# Editing a nanobody against a bacterial NIPSNAP domain protein

Here is our target, a bacterial NIPSNAP domain-containing protein: MIIERLTFHVKYGQGDALLGVIREFSKKFASELTGSNNGFRVCTDQTGPMFTVTWDTEFPNLKTWADFEEKSQSVFAREDWQAWFAKMQPLVERGERQLLSVVDM

And here is the nanobody we start from: EVQLVESGGGLVQAGGSLRLSCAASGSNFSRNLVGWYRQAPGKQRVVVASITSRGRTYYSNSVKGRFTISRDNAKNTVYLQMNSLKPEDTAVYYCWLPESLVNNYWGQGTQVTVSS

Predicted starting complex, target first:
């Protein structure tokens, strides 16, 4: 199992606004991109750096993740996604992406 | 580190043409969407055109039929051919490469000025 972790370093006081924008994305685009309507999680940091939001998405394997990335480009090219992205960008100072392999213990 | 460098901007008379180029380094260019945004004075950046890794293109309504986006994956370069230029096309044009929702890369911009 692969987890794609997106970490948003959010501008001061914009955490709730970013969560609202992420919820809009989930409703509008997530099912269109893949059958991965499940296996995603959005968290805020309770003890670490303030104004950090993580968005984790699960994929069965690296190939499925790579196929999702390629397919998502047609959505990123559309005006409705561009309008959503314009709402998200000003809320975030920087972001990071990790691809994590889940280890069975 | 991903770097994007635009070139080809300048001053042109209305009805003229320009070709913008954006050279990418430090990325898997051939696997990513790339595109062009523009920002007129006092306005927000808006999308102009984009091209997927498989070569599918998108154009804003204001440039359809006049502008053509293309890519050369061997040179890690995206192009914008701008024909029938109008004064309202005057803007700074930015190259854009969205690796993910959180990793978006922009060039420094190249000025295009269309005189009447």
């Amino acid at each position: 199992m692969i987890i794609e972790r997106l970490t948003f370093h959010v501008k001061y006081g914009q955490g709730d606004a970013l969560l609202g924008v992420i919820r809009e994305f989930s409703k509008k685009f997530a099912s269109e991109l893949t059958g991965s309507n499940n296996g995603f999680r959005v968290c805020t940091d309770q003890t670490g750096p303030m104004f950090t939001v993580t968005w984790d998405t699960e994929f069965p394997n690296l190939k499925t993740w790579a196929d999702f990335e390629e397919k998502s480009q047609s959505v990123f090219a559309r005006e409705d996604w561009q309008a959503w992205f314009a709402k998200m960008q000003p809320l975030v100072e920087r972001g990071e992406r990790q691809l994590l392999s889940v280890v069975d213990m | 580190e991903v770097q994007l460098v635009e070139s080809g901007g300048g001053l042109v008379q209305a009805g003229g043409s320009l070709r913008l180029s954006c050279a990418a380094s430090g990325s898997n260019f051939s696997r990513n969407l790339v595109g062009w945004y523009r920002q007129a004075p006092g306005k927000q950046r808006v999308v102009v055109a984009s091209i997927t890794s498989r070569g599918r293109t998108y154009y804003s309504n204001s440039v359809k039929g006049r502008f053509t986006i293309s890519r050369d994956n061997a040179k890690n370069t995206v192009y914008l051919q701008m024909n029938s230029l109008k004064p309202e096309d005057t803007a700074v044009y930015y190259c854009w490469l969205p690796e993910s929702l959180v990793n978006n890369y922009w060039g420094q911009g190249t000025q295009v000025t269309v005189s009447s």

The site combines a helical stretch of the target, roughly E69 to Q89, with neighbouring strands that carry L6, F8, W55 and G95 to R97. At the outset, the nanobody's CDR1 and CDR2 gather around target Q73, framework residues meet target Q82, and CDR3 reaches hydrophobic side chains between helix and strands. Numbering is sequential along each chain, with no antibody scheme.

Every structure and outcome you will see is a computed prediction, untested by experiment. We compare each variant with the parent sequence, meaning the best design so far. All edits are in the binder.

## 1. T52W

The short version for T52W: likely worse binding. In CDR2, threonine rests against target Q73. With tryptophan, the model cannot place the nanobody reliably. The snug fit of threonine may be hard to reproduce, but we have no new contacts to check. The starting sequence stays.

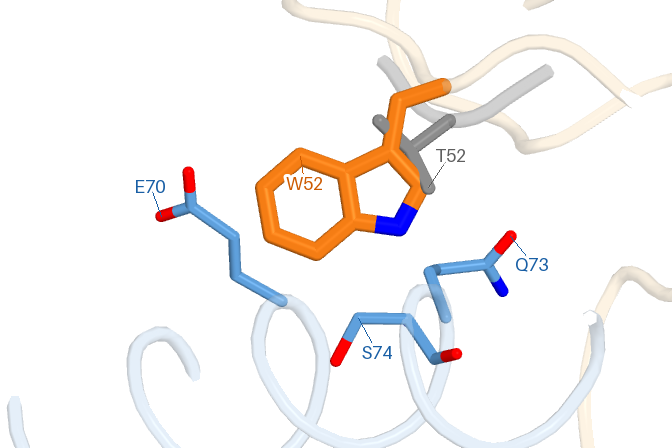
T52W near target E70, Q73 and S74, with the old side chain gray, the new one orange and target residues blue. The close-ups each come from a single predicted structure, whose polar contacts are dashed; some don't hold up in repeat predictions, and the text doesn't count them.

## 2. S53N

Bottom line on S53N: poorer predicted binding. Next door in CDR2, serine hydrogen-bonds to target Q73 through both backbone and side chain. Asparagine can make hydrogen bonds too, yet the docking becomes uncertain. Perhaps its longer reach spoils the geometry. We keep serine.

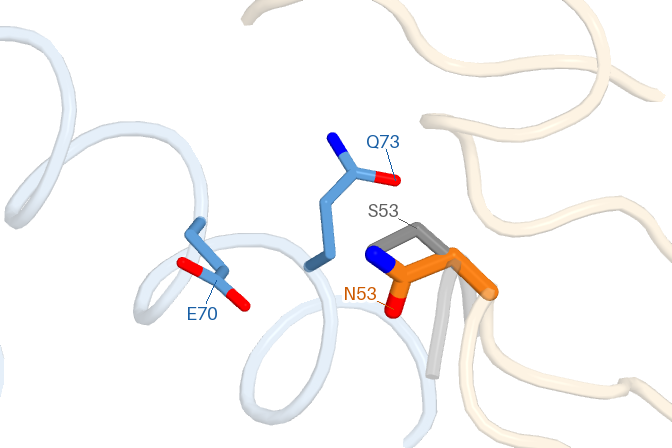
S53N beside target E70 and Q73.

## 3. N32D and L101P

Per the model, binding after N32D and L101P moves downward. N32 in CDR1 only grazes target Q73, while L101 in CDR3 nestles among target L6, W55, F76, W81 and W84. The variant has no dependable pose. Proline would shorten that hydrophobic reach and constrain the loop, but the new charge at 32 could also contribute. Neither edit stays.

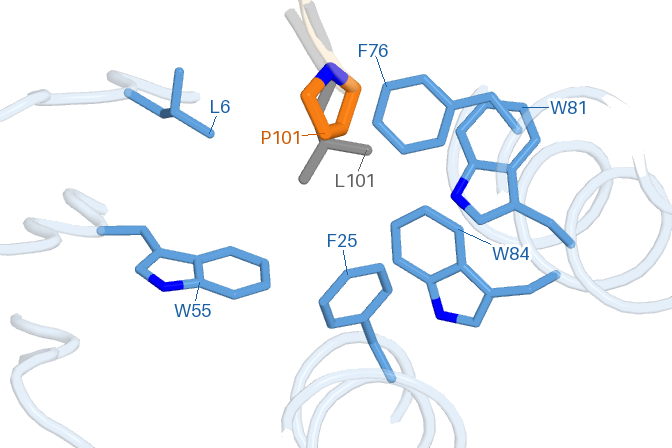
L101P among target L6, F25, W55, F76, W81 and W84.

## 4. L33F and L101F

The variant with L33F and L101F is expected to bind less strongly than the parent sequence. L33 in CDR1 lies against target Q73 and hydrogen-bonds to it through the backbone; L101 occupies the hydrophobic pocket we just saw. With both turned into rigid rings, no clear binding mode emerges. Shape could be the trouble at either spot, and we drop the pair.

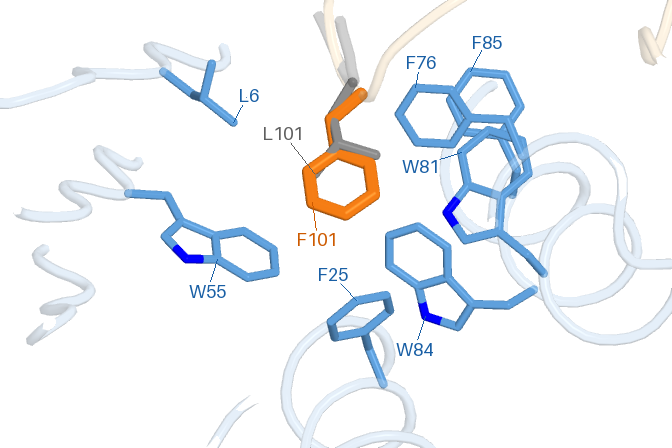
L101F with target L6, F25, W55, F76, W81, W84 and F85.

## 5. L33I and S50W

For L33I with S50W, the short version is likely worse binding. Isoleucine moves the branch of residue 33 closer to the backbone, beside target Q73. Tryptophan adds much bulk in CDR2, where serine just brushes target A77. Either might disturb the fit against the helix, and the pose is too uncertain to say which. The parent sequence stands.

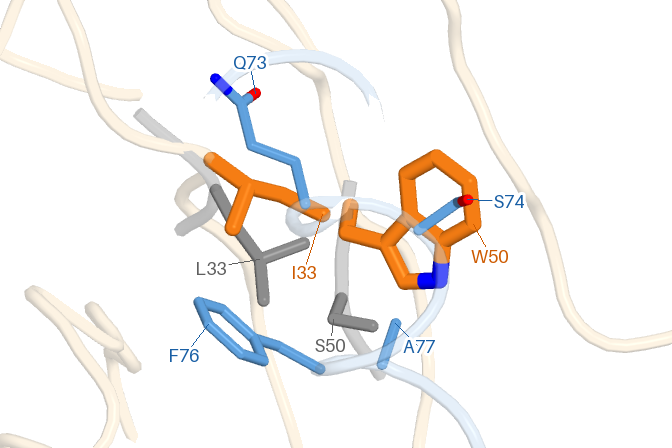
L33I and S50W near target Q73, S74, F76 and A77.

## 6. N32Q and R56E

Bottom line on N32Q with R56E: improved binding, as modelled. Q32 grazes target Q73 just as asparagine did. In CDR2, R56 had no consistent partner, and E56 only brushes target S74.

The larger changes lie elsewhere. Binder L33 and S50 now sit against target A77, and binder V47 against target E79, while binder L101 loses target F76. This suggests a slight reseating on the helix, though we cannot credit either edit alone. Both enter the parent sequence.

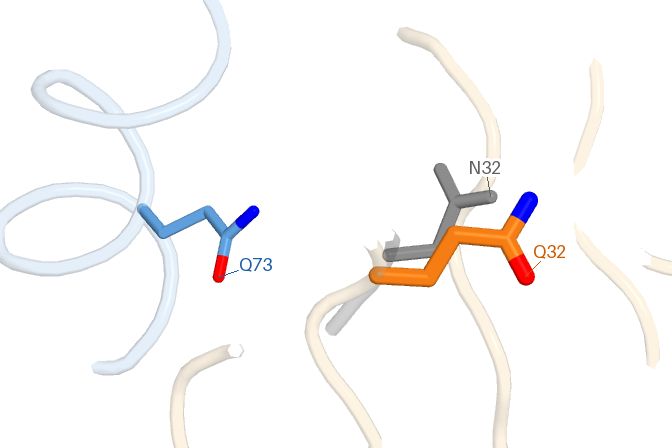
N32Q beside target Q73.

## 7. T57A and N104D

According to the model, T57A with N104D moves binding upward. Position 57 in CDR2 makes no lasting contact before or after. In CDR3, N104 by now lies against target F85 and hydrogen-bonds to target Q89, and aspartate does the same. Binder Y37, meanwhile, loses its packing against target Q82.

A carboxylate is a good acceptor for a glutamine amide, which might help, but the contacts do not explain the gain. We carry both edits forward.

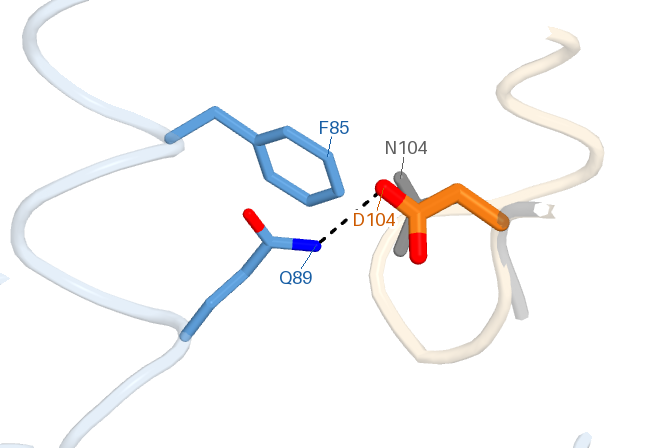
N104D with target F85 and Q89.

## 8. L101F

With L101F on its own, the nanobody is predicted to bind far less strongly than the parent sequence. Here leucine touches target L6, W55, W81, W84 and F85. Phenylalanine reaches target F25 and F76 but gives up W55 and F85, and neighbouring binder V102 loses target F8.

So an aromatic pocket does not necessarily welcome another ring. The flat side chain seems to sit differently and unsettle the loop. Leucine stays.

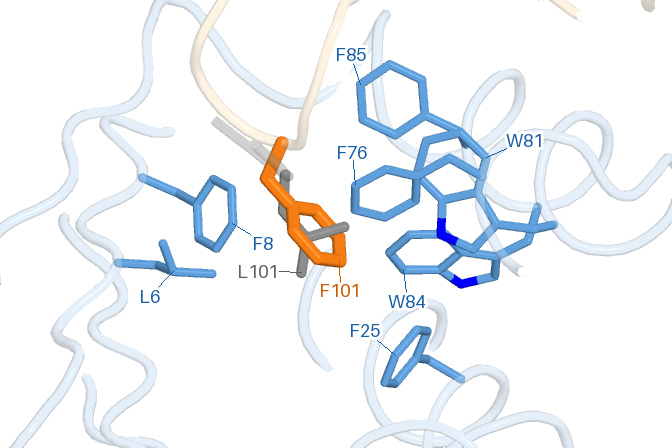
L101F among target L6, F8, F25, F76, W81, W84 and F85.

## 9. L101G

The short version for L101G: likely much worse binding. Glycine leaves the pocket unfilled, with only glancing contact to target F8, F85 and M88. Binder N103 gains a hydrogen bond to the backbone of target G95, but binder S50 loses target A77 and binder W96 loses target F85. Taken with phenylalanine, this suggests that the pocket needs filling with the right shape. We keep L101.

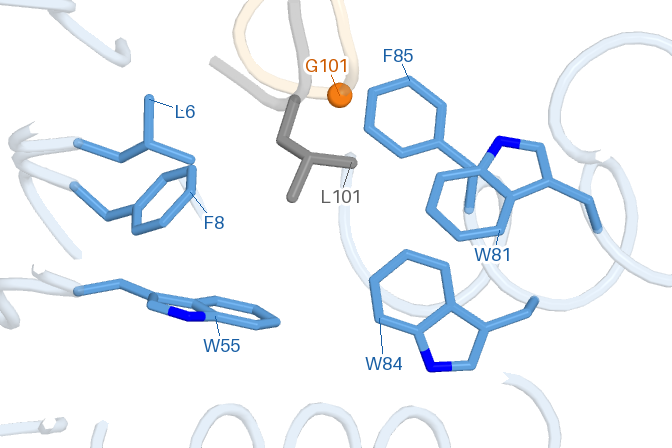
L101G with target L6, F8, W55, W81, W84 and F85.

## 10. Y58F and V102Y

Bottom line on Y58F with V102Y: far poorer predicted binding. In CDR2, Y58 hydrogen-bonds to the backbone of target S74 and leans on target A77 and R78. Phenylalanine, lacking the hydroxyl, touches S74 and A77 but loses the bond and R78. In CDR3, tyrosine meets the same target residues as V102 did: L6, F8 and G95 to R97.

Binder S50, R54 and W96 also lose packing against target A77, E70 and F85, respectively. The missing hydroxyl and the added bulk are both plausible causes, and neither edit stays.

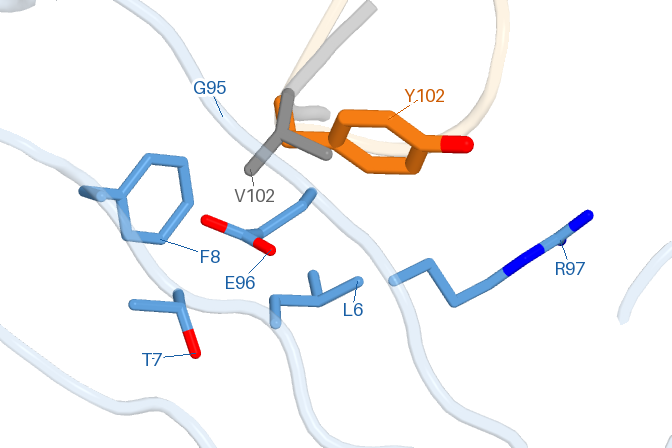
V102Y against target L6, T7, F8, G95, E96 and R97.

## 11. L33Y

Per the model, binding after L33Y drops sharply. Leucine now fits against target Q73, F76 and A77, and keeps its backbone hydrogen bond to Q73. Tyrosine leaves the nanobody without a trustworthy placement. The variants carrying phenylalanine or isoleucine here also fell, though each had a second edit. I infer that leucine's particular shape suits this patch, and it remains.

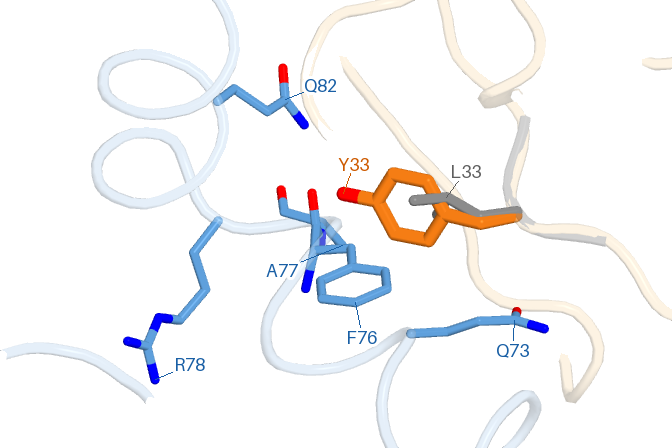
L33Y laid onto the earlier design's pose, near target Q73, F76, A77, R78 and Q82.

## 12. R31Y

The R31Y variant is expected to bind much less strongly than the parent sequence. This CDR1 position hydrogen-bonds to target Q73 through its backbone, and tyrosine preserves that bond. Binder V47 even gains contact with target Q82. The contacts leave the drop unexplained; arginine's charge or its effect on the loop may matter. We retain R31.

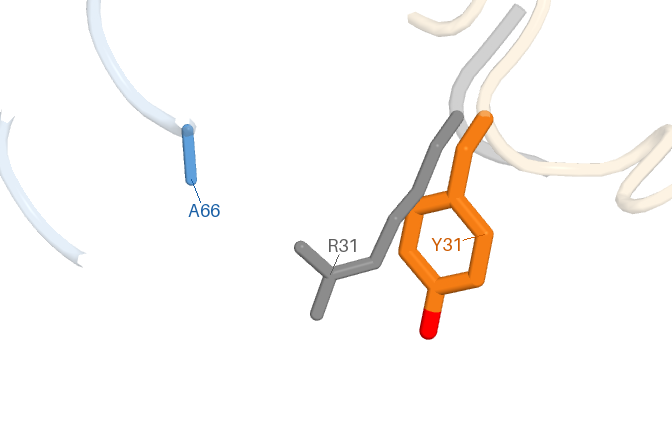
R31Y with target A66.

## 13. Q32M and Y58V

For Q32M with Y58V, the short version is likely much worse binding. Q32 has only a marginal contact with target Q73. Y58 has more to lose, since valine offers neither the ring that meets target A77 and R78 nor the hydroxyl for the S74 backbone. The model finds no convincing pose. That points toward position 58, without clearing methionine, and we discard both edits.

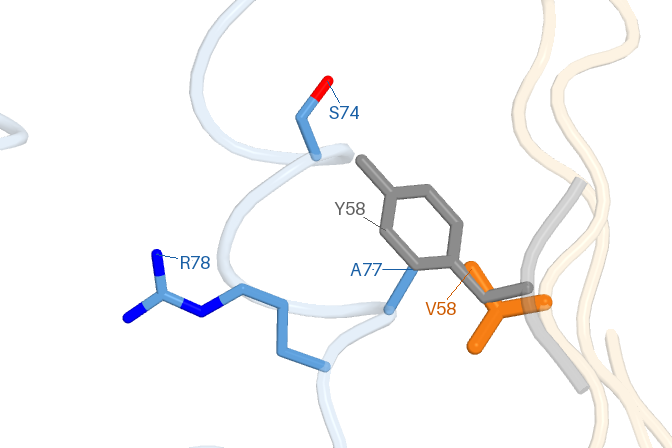
Y58V near target S74, A77 and R78.

## 14. T52N and E99R

Bottom line on T52N with E99R: much poorer binding is predicted. T52 rests on target Q73, while E99 in CDR3 skims target R97. The variant cannot be docked with any certainty. Asparagine may lose threonine's close fit, and arginine could put like charges side by side. We cannot separate those possibilities, and the parent sequence holds.

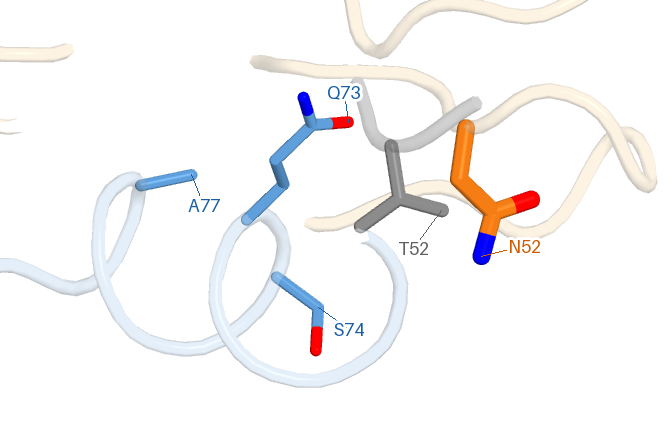
T52N near target Q73, S74 and A77.

## 15. P98F

Per the model, binding after P98F rises sharply. Proline in this CDR3 position had no regular contact with the target. Phenylalanine settles against target F76, W81 and F85, with no contacts lost elsewhere.

This is a single edit, so we can assign the credit. The ring probably covers aromatic surface that was underused, while L101 keeps its place. Removing proline may also relax the loop. F98 joins the parent sequence.

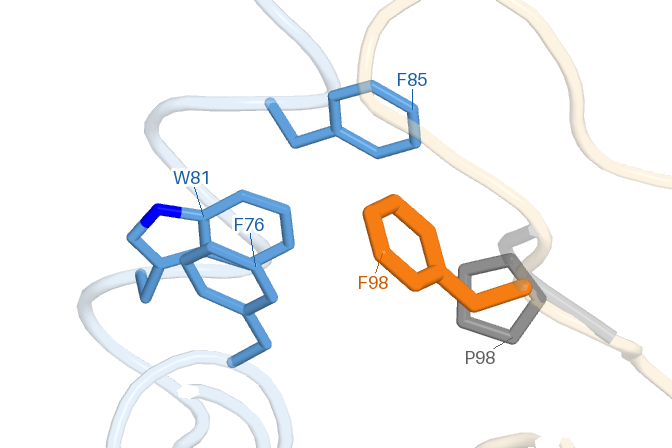
P98F against target F76, W81 and F85.

## 16. E56K

The E56K variant is predicted to bind far less strongly than the parent sequence. Glutamate brushed target S74; lysine instead brushes target E79, and binder V102 gains contact with target R97. You might expect lysine near glutamate to help, but no salt bridge appears, and the contacts do not account for the loss. Since replacing R56 was part of an earlier gain, a positive charge may be unfavourable here. E56 stays.

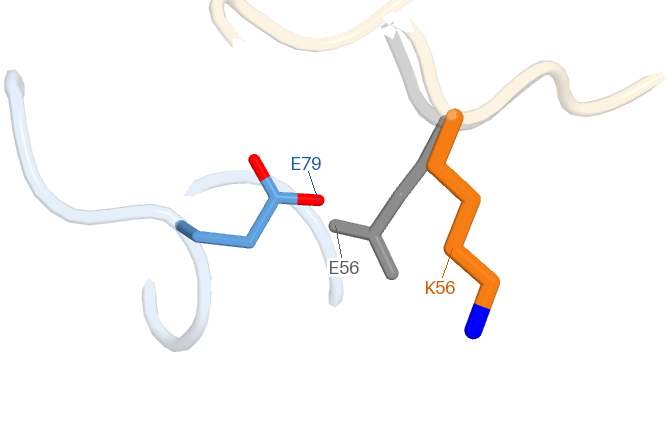
E56K near target E79, with the old binder laid onto the new pose.

## 17. R54K

The short version for R54K: likely no change in binding. In CDR2, arginine lies against target E70 and forms a salt bridge with it. Lysine keeps the contact and the charge but loses the bridge, which suggests that this bridge contributes little. With nothing gained, we keep arginine.

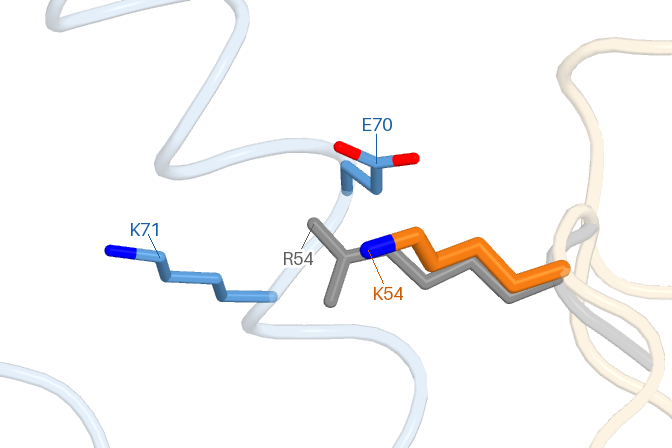
R54K beside target E70 and K71.

## The resulting design

The best design overall is the variant from step 15: EVQLVESGGGLVQAGGSLRLSCAASGSNFSRQLVGWYRQAPGKQRVVVASITSRGEAYYSNSVKGRFTISRDNAKNTVYLQMNSLKPEDTAVYYCWLFESLVNDYWGQGTQVTVSS

It carries N32Q, R56E, T57A, P98F and N104D. The model places it confidently on the target and predicts far better binding than for the starting nanobody.

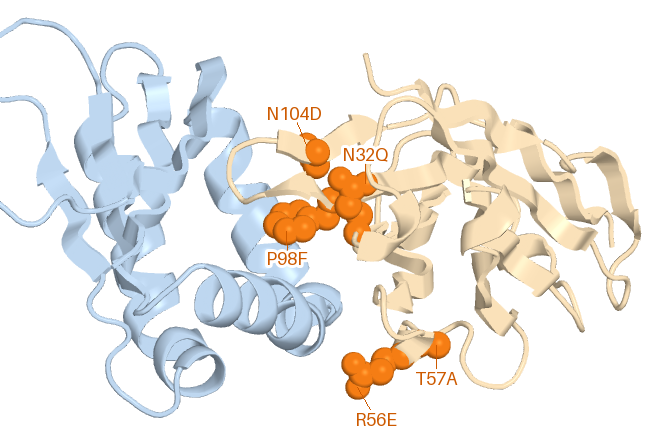
The whole final complex, with the target pale blue, the binder pale orange and side chains that differ from the start as orange spheres.

## What this target wants

The predictions favor a well-shaped hydrophobic CDR3. They put an aromatic ring at binder position 98, against target F76, W81 and F85, and leucine at 101, among target L6, W55, W81, W84 and F85. Binder V102 covers the adjoining strands, W96 meets target Q82 and F85, and D104 hydrogen-bonds to target Q89.

Along the helix, they favor keeping the binder's fit around target Q73: leucine at 33 and the small polar T52 and S53. Tyrosine at 58 supplies both a ring and a hydrogen bond, though it was only changed alongside other edits. Binder Y37 and S50 hydrogen-bond to target Q82. At the edges, the predictions prefer arginine to tyrosine at 31 and glutamate to lysine at 56, for reasons the contacts leave open, and accept either arginine or lysine at 54.

They argue against phenylalanine or glycine at 101, tyrosine at 33, tryptophan at 52 and asparagine at 53. Added bulk is favored where it reaches unused hydrophobic surface, while side chains that already fit closely are generally best left in place.